# Minibinder variants against a HIT domain-containing protein from Nocardia

Target, a Nocardia HIT domain-containing protein: MGPVVYADEVVVVTHRVLGAGTGVVPGYLFVEPRRHVGNLAHLTWEEAQALARAVWCGARALDAEFAPRHVFSMIAGRSVAHLHQHLFVRPRSMPEEFAWHDVDSWTGGERLDAEGLVLLCSKLSRWFGE

Starting binder: SNLSAAEQLAALQAELLSGMPSLVYVLDFPRDATDEEVMERMNEAVDEAERYFDDRGIERSFIQLIVNFIDN

Predicted structure:
Amino acid sequence: MGPVVYADEVVVVTHRVLGAGTGVVPGYLFVEPRRHVGNLAHLTWEEAQALARAVWCGARALDAEFAPRHVFSMIAGRSVAHLHQHLFVRPRSMPEEFAWHDVDSWTGGERLDAEGLVLLCSKLSRWFGE
Amino acid sequence: SNLSAAEQLAALQAELLSGMPSLVYVLDFPRDATDEEVMERMNEAVDEAERYFDDRGIERSFIQLIVNFIDN
């Protein structure tokens, strides 16, 4: 589990951490209900609203911090123990031969160490307040 | 309501994003669709969304995909 960007009683937003020793690809979030839910149809209305609001805040956070062409989001996967929504940016400098979602395969982009990740998550967290 | 859970979630999220240039796609598949088939449809949706925004001169946008598996 990566650093928490935002959490309340209903949802949690974390920054993805992948790989060891190569640094973290910045700007890849997971938004998920706190309750173990594996199917969209099983979300309560309150959970659906909290998820939607967290995605909205996260999309604005990513847009503000990265100024990407696109903020991407997806709910994908048929065999998950716990429903989660991906929310991420593709660096503008990333070559077009890399698939839109494949931010991990390109090694030319900026990657963060632990201190940089904490700082980024602090900046992103500010977009979830009201 | 006549909307699936995925369509209701998509509508809710699209409503909240209405002040931002955004497109939300619900992609329905049978449970036995292959990972390759799912990815191909996702790629097509992203290509379509990118063209949509490029054609309109929209520099920054949000593209969302909800992959939904349907039992029958």
């Amino acid at each position: 589990m990566g650093p928490v960007v935002y959490a309340d009683e209903v949802v949690v937003v974390t920054h993805r951490v992948l790989g060891a020793g190569t640094g973290v690809v910045p700007g890849y979030l997971f938004v998920e209900p706190r309750r173990h839910v594996g199917n969209l149809a099983h979300l309560t209305w309150e959970e659906a609203q909290a998820l939607a609001r967290a995605v909205w805040c996260g999309a604005r956070a990513l847009d503000a911090e990265f100024a990407p062409r696109h903020v991407f989001s997806m709910i994908a996967g048929r065999s998950v123990a716990h429903l989660h929504q991906h929310l991420f940016v593709r660096p503008r400098s990333m070559p077009e031969e890399f698939a839109w979602h494949d931010v991990d395969s390109w090694t030319g982009g900026e990657r963060l160490d632990a201190e940089g990740l904490v700082l980024l998550c602090s900046k992103l967290s500010r977009w979830f307040g009201e | 309501s006549n909307l699936s859970a995925a369509e209701q979630l998509a509508a809710l999220q699209a409503e909240l994003l209405s002040g931002m240039p955004s497109l939300v796609y619900v992609l329905d598949f049978p449970r036995d669709a292959t990972d390759e088939e799912v990815m191909e449809r996702m790629n097509e949706a992203v290509d379509e969304a990118e063209r949509y925004f490029d054609d309109r001169g929209i520099e920054r946008s949000f593209i969302q995909l909800i992959v939904n598996f349907i039992d029958n």

All structures, and every gain, loss or lack of change described here, were computed rather than measured.

## Round 1: p.Glu50Ser

The binder mutation p.Glu50Ser was predicted to be tolerated, and the starting design remained the reference, meaning the best design so far. In the binder's second helix, Glu50 had rested against target His70, whereas the shorter serine only grazed His70 and Arg69. That packing apparently contributed little.

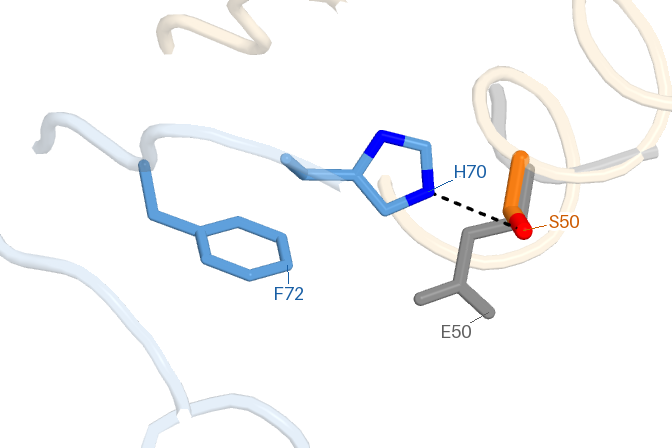
Close-up of p.Glu50Ser, with the old side chain in gray, the new one in orange, and target His70 and Phe72 in blue. Each close-up shows one of several predicted models, with close polar atoms joined by dashes; the description keeps to bonds found in a majority of the models.

## Round 2: p.Arg31Tyr

The loop mutation p.Arg31Tyr scored level with the reference and was not kept. Tyrosine preserved the backbone hydrogen bond to target Arg78, leaned against that residue and added a hydrogen bond to target Asn39. The extra contacts brought no evident benefit.

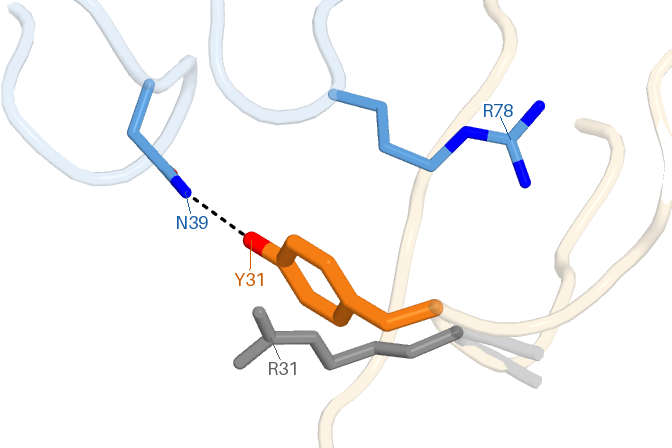
The p.Arg31Tyr site with target Asn39 and Arg78.

## Round 3: p.Asp35Glu

Predicted affinity was essentially unchanged by p.Asp35Glu, so the reference stood. Asp35, in the second helix, had formed a salt bridge with target Arg78. The longer glutamate kept the charge but found no stable partner, suggesting that the bridge was dispensable.

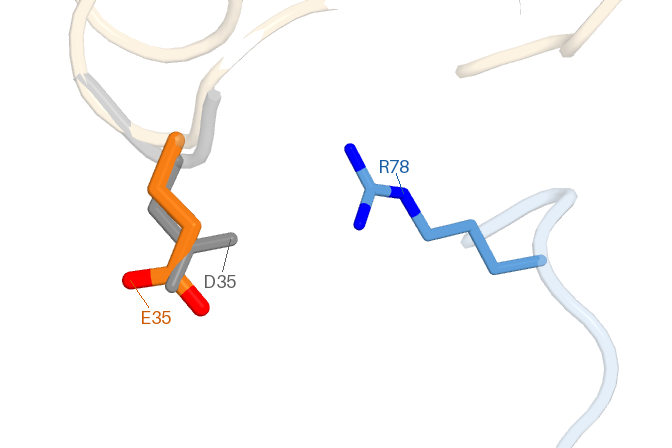
Mutation p.Asp35Glu beside target Arg78.

## Round 4: p.Met42Ile, p.Val67Pro and p.Phe69Ile

Together, p.Met42Ile, p.Val67Pro and p.Phe69Ile were predicted to destabilize the complex and were discarded. Val67, in the binder's second strand, had paired with the backbone of target Ile75. Proline lacks an amide hydrogen and lost this pairing, a plausible but unisolated cause. Binder Ile42 also gave up packing with target Met74, as did binder Ile69 with target Gly77.

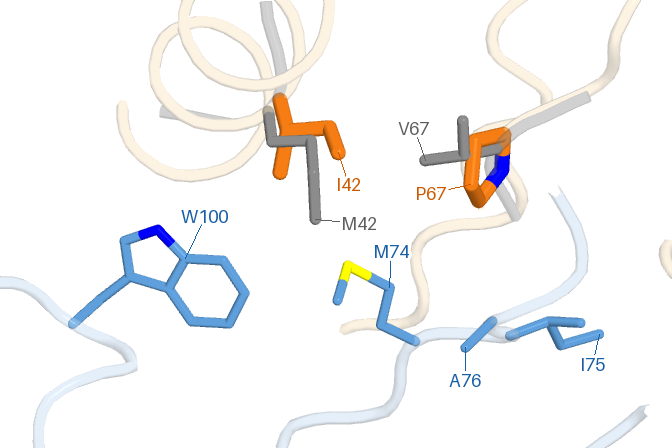
Mutations p.Val67Pro and p.Met42Ile with target Met74, Ile75, Ala76 and Trp100.

## Round 5: p.Ala6Trp, p.Gln13His and p.Phe53Tyr

The combination of p.Ala6Trp, p.Gln13His and p.Phe53Tyr scored below the reference and was dropped. In the first helix, Trp6 spread over target Leu40, Ala41 and Leu43, while in the second, Tyr53 settled against target His70. Binder His13, however, lost glutamine's hydrogen bond to target Gln85 and its contact with Val55. That loss may have outweighed the added packing, although the mutations were not tested separately.

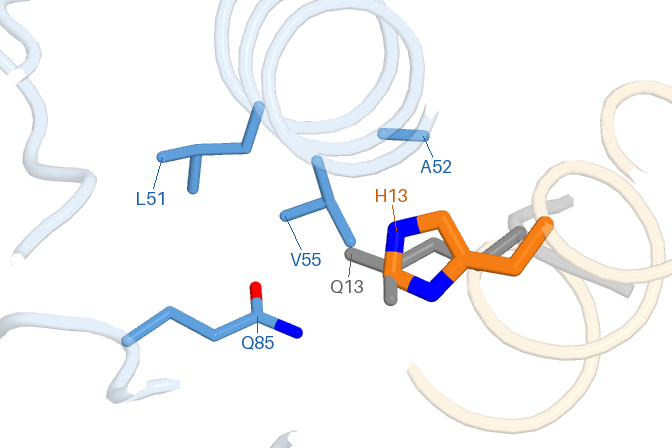
The p.Gln13His site with target Leu51, Ala52, Val55 and Gln85.

## Round 6: p.Leu17Lys

The predicted effect of p.Leu17Lys was neutral, and leucine was retained. This first-helix leucine had lain against target Trp56, which lysine scarcely reached. Close hydrophobic contact from this position therefore seemed optional.

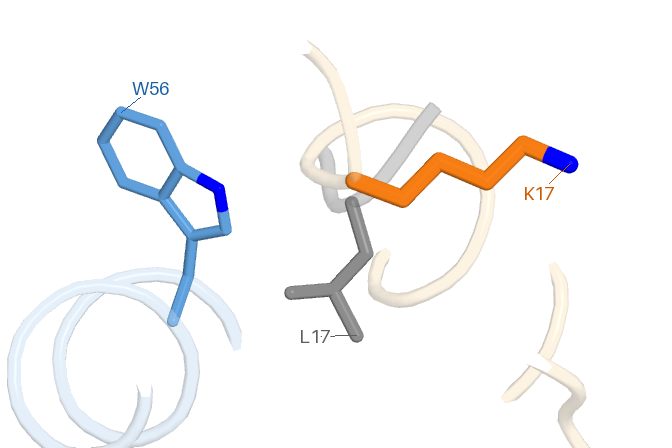
Mutation p.Leu17Lys beside target Trp56.

## Round 7: p.Glu50Asp

With p.Glu50Asp, the design scored about the same as the reference, which stayed in place. Aspartate exchanged packing against target His70 for a hydrogen bond to it. Like the serine result, this pointed to a permissive position.

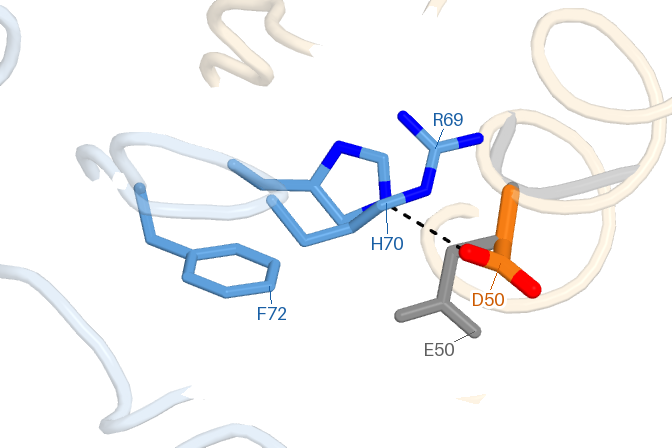
The p.Glu50Asp site with target Arg69, His70 and Phe72.

## Round 8: p.Phe53Gln, p.Asp54Tyr and p.Ser61Gln

Predicted affinity was lower with p.Phe53Gln, p.Asp54Tyr and p.Ser61Gln, and none was kept. In the second helix, Gln53 gained a hydrogen bond to target His70, but Tyr54 forfeited the salt bridge to target Arg69. In the second strand, Gln61 maintained backbone pairing but lost serine's hydrogen bond to target His70. Binder Arg60 also came near the like-charged target Arg92. Poorer charge matching may explain the result, with no single mutation identifiable as the cause.

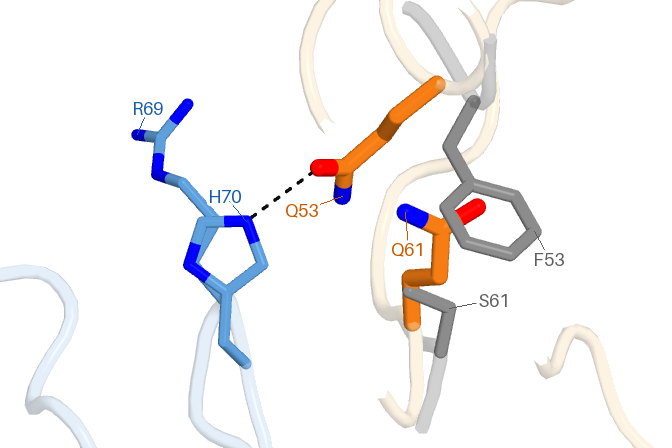
Mutations p.Ser61Gln and p.Phe53Gln with target Arg69 and His70.

## Round 9: p.Phe62Val

The mutation p.Phe62Val was predicted to stabilize the complex and gave the new reference. From the second strand, Phe62 had contacted target Val55, Ala59, Val71, Ser73 and Leu87, while valine only brushed Ala59 and Val71. Binder Phe53 gained packing against target His70. The contacts did not readily explain the gain, though the bulky ring may have crowded the paired strands, and valine generally suits a β-strand.

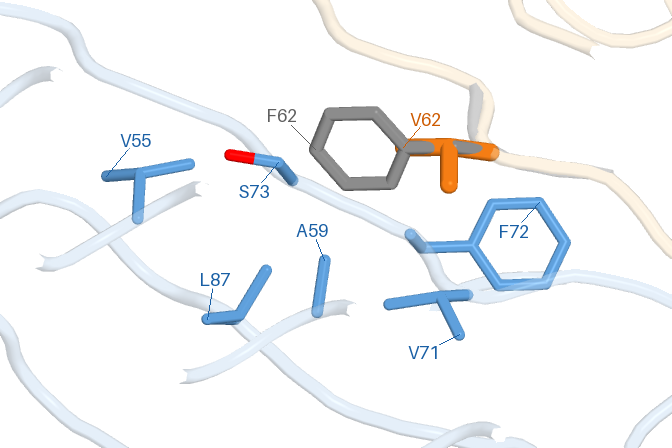
The p.Phe62Val site with target Val55, Ala59, Val71, Phe72, Ser73 and Leu87.

## Round 10: p.Phe69Ile

On its own, p.Phe69Ile was predicted to be tolerated, without displacing the reference. This second-strand position kept its contact with target Arg78 and lost that with Gly77. The mutation thus seemed a less likely cause of the round 4 result.

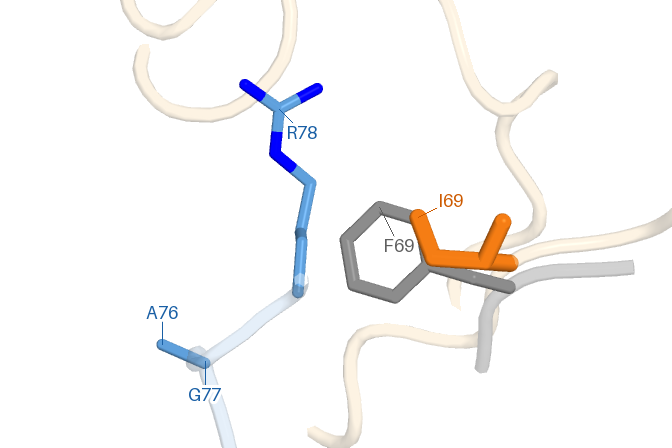
Mutation p.Phe69Ile near target Ala76, Gly77 and Arg78.

## Round 11: p.Val46Ile

The p.Val46Ile variant scored on a par with the reference and was set aside. From the second helix, valine had touched target Trp100, and the larger isoleucine reached Phe72 as well. Binder Met20 meanwhile lost contact with target Ala59, possibly offsetting the addition.

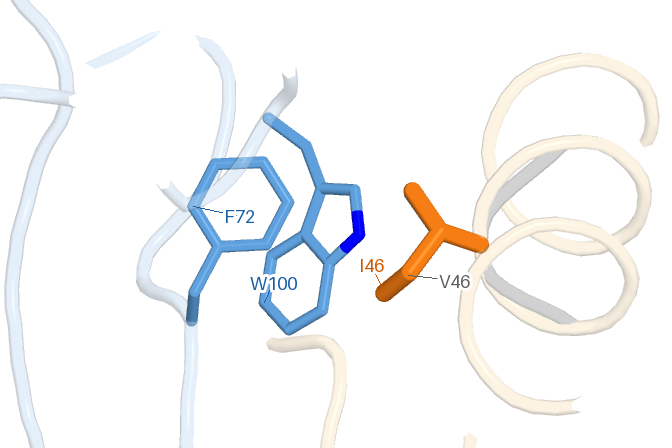
The p.Val46Ile site with target Phe72 and Trp100.

## Round 12: p.Arg31Glu

The charge reversal p.Arg31Glu had a neutral predicted effect and was not adopted. In this reference, binder Arg31 only skimmed target Arg78 and Ser79, and glutamate made similarly faint contact with Arg78. No salt bridge formed despite the complementary charges.

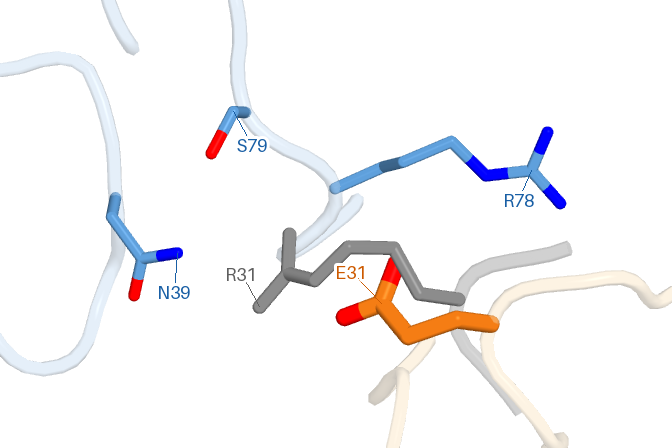
Mutation p.Arg31Glu with target Asn39, Arg78 and Ser79.

## Round 13: p.Phe53Arg

The mutation p.Phe53Arg was predicted to be severely damaging and was rejected. Arginine retained phenylalanine's packing against target His70 and added a hydrogen bond to it, but placed a positive charge beside target Arg69. Repulsion was the likely cause, and a new salt bridge from binder Glu50 to that target arginine did not compensate.

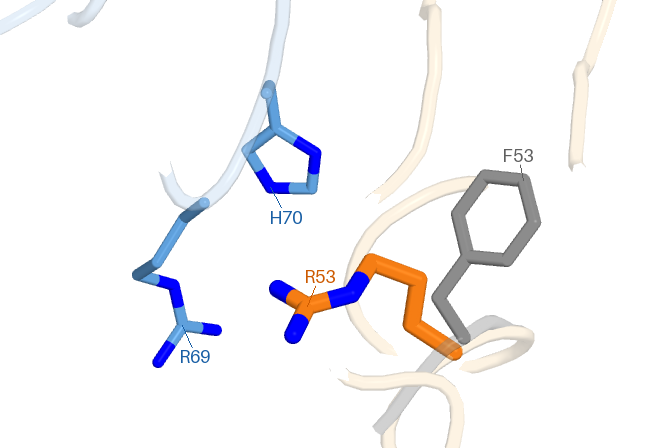
The p.Phe53Arg site with target Arg69 and His70.

## Round 14: p.Leu16Arg, p.Gln64His and p.Asn68Val

The joint predicted effect of p.Leu16Arg, p.Gln64His and p.Asn68Val was negative, so the reference stood. In the first helix, Arg16 kept leucine's contacts with target Ala52 and Trp56. In the second strand, His64 held on to target Ser73 and added a hydrogen bond to Gln85, while binder position 68 remained marginal to the interface. These contacts did not account for the decline.

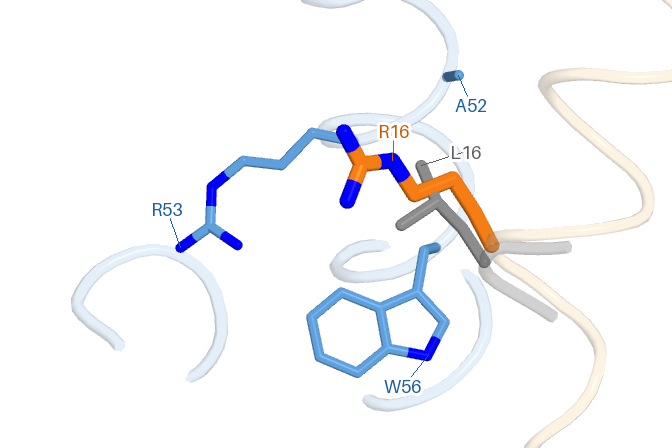
Mutation p.Leu16Arg with target Ala52, Arg53 and Trp56.

## Round 15: p.Leu16Ala

Predicted affinity was higher with p.Leu16Ala, which joined p.Phe62Val in the reference. Alanine kept the packing against target Ala52 and the backbone hydrogen bond to Trp56, but no longer packed against the tryptophan. A small side chain may have let the two helices sit together more comfortably, although the contacts alone did not establish this.

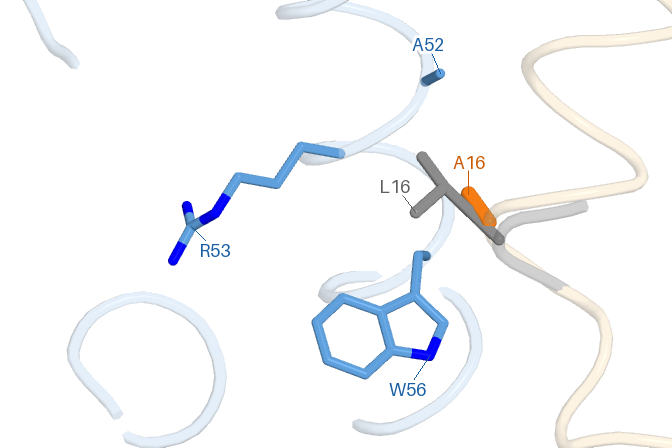
Mutation p.Leu16Ala with target Ala52, Arg53 and Trp56.

## Round 16: p.Arg31Glu

In the updated background, p.Arg31Glu again scored level with the reference and was left out. Here binder Arg31 had a backbone hydrogen bond to target Arg78, which gave way to a glancing contact at no apparent cost.

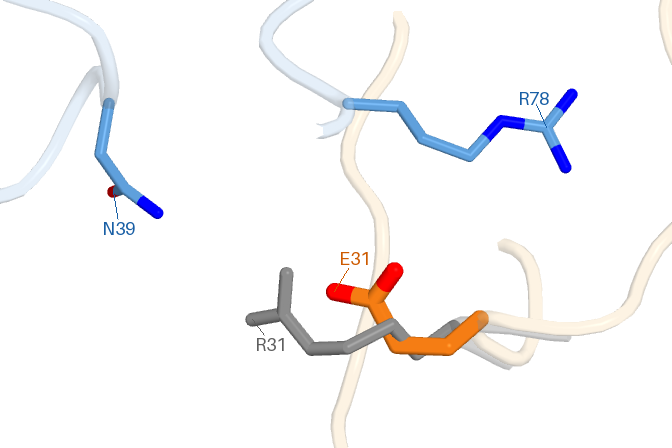
The p.Arg31Glu site with target Asn39 and Arg78.

## Round 17: p.Phe29Met, p.Arg31Met and p.Gln64Leu

As a group, p.Phe29Met, p.Arg31Met and p.Gln64Leu were predicted to be advantageous, and all entered the reference. Position 29, in the binder's first strand, had no lasting target contact before or after. Binder Met31 kept the backbone hydrogen bond to target Arg78 and added packing against it, while binder Leu64 lay against target Ser73 as glutamine had. Greater hydrophobicity at these two sites, or a change within the binder's fold, may have helped, but the contributions could not be separated.

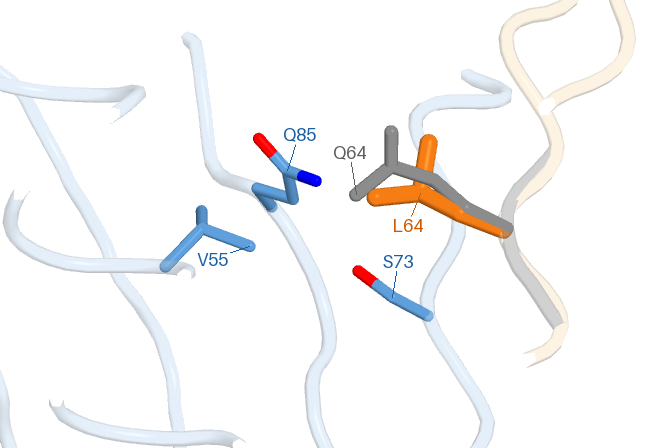
Mutation p.Gln64Leu with target Val55, Ser73 and Gln85.

## Round 18: p.Phe69Ile

Retested here, p.Phe69Ile left predicted affinity about the same, and phenylalanine stayed. Isoleucine reproduced the ring's contacts with target Gly77 and Arg78, again suggesting that an aromatic residue was unnecessary.

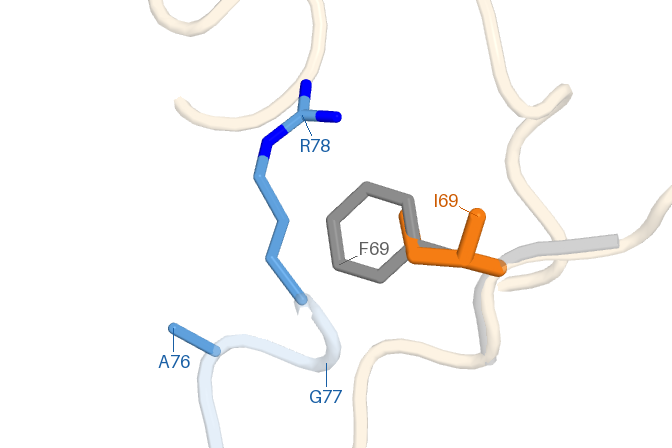
The p.Phe69Ile site with target Ala76, Gly77 and Arg78.

## Round 19: p.Leu64Val

The mutation p.Leu64Val was predicted to be tolerated but was not carried forward. Valine preserved the contact with target Ser73, and binder Val62 gained packing against target Ala59 and Val71. Either aliphatic side chain appeared adequate.

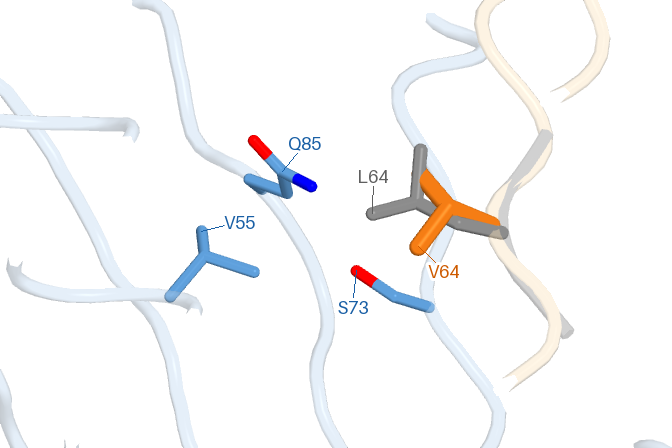
Mutation p.Leu64Val with target Val55, Ser73 and Gln85.

## The resulting design and what the predictions favored

The best design was the round 17 variant, carrying p.Leu16Ala, p.Phe29Met, p.Arg31Met, p.Phe62Val and p.Gln64Leu. It scored far above the starting binder, and its interface was predicted with confidence.

Final binder: SNLSAAEQLAALQAEALSGMPSLVYVLDMPMDATDEEVMERMNEAVDEAERYFDDRGIERSVILLIVNFIDN

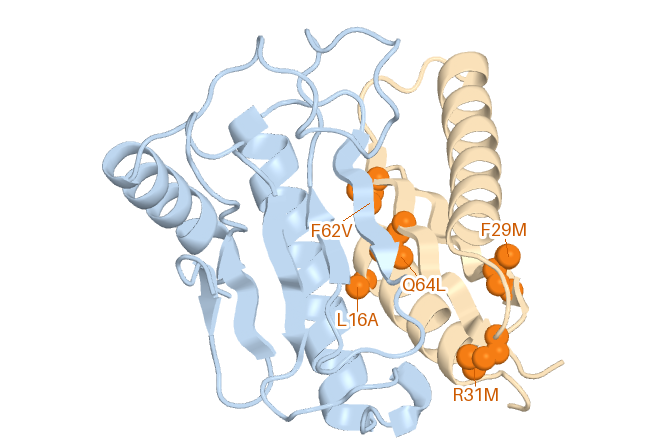
The whole final complex, with the target in pale blue, the binder in pale orange and side chains that differ from the start as orange spheres.

The predictions favored a binder whose second strand paired, through the backbones of Ser61, Ile63, Leu65 and Val67, with target Arg69, Val71, Ser73 and Ile75. Along this binder strand, valine was preferred to phenylalanine at position 62, leucine or valine suited position 64, and phenylalanine or isoleucine suited position 69.

In the binder's first helix, Leu9 and Leu12 supplied hydrophobic packing around target Ala48, and Gln13 hydrogen-bonded to target Gln85, though none was tested alone. Alanine was favored over leucine at binder position 16, so both gains traceable to a single mutation came from smaller side chains. The second helix met target Trp100 through Asn43 and Val46, and placed the uncharged aromatic Phe53 against target His70 and the acidic Asp54 against target Arg69. Binder positions 17, 31, 35, 46 and 50 accepted the single mutations tried.

The clearest feature to avoid was a positive charge at binder position 53, beside target Arg69. With less certainty, because the mutations came in groups, the predictions also disfavored proline in the pairing strand, arginine at position 16, and loss of the polar contacts made by binder Gln13, Asp54 and Ser61. Overall, they favored intact strand pairing, compact side chains at positions 16 and 62, and compatible charges over simply adding contacts.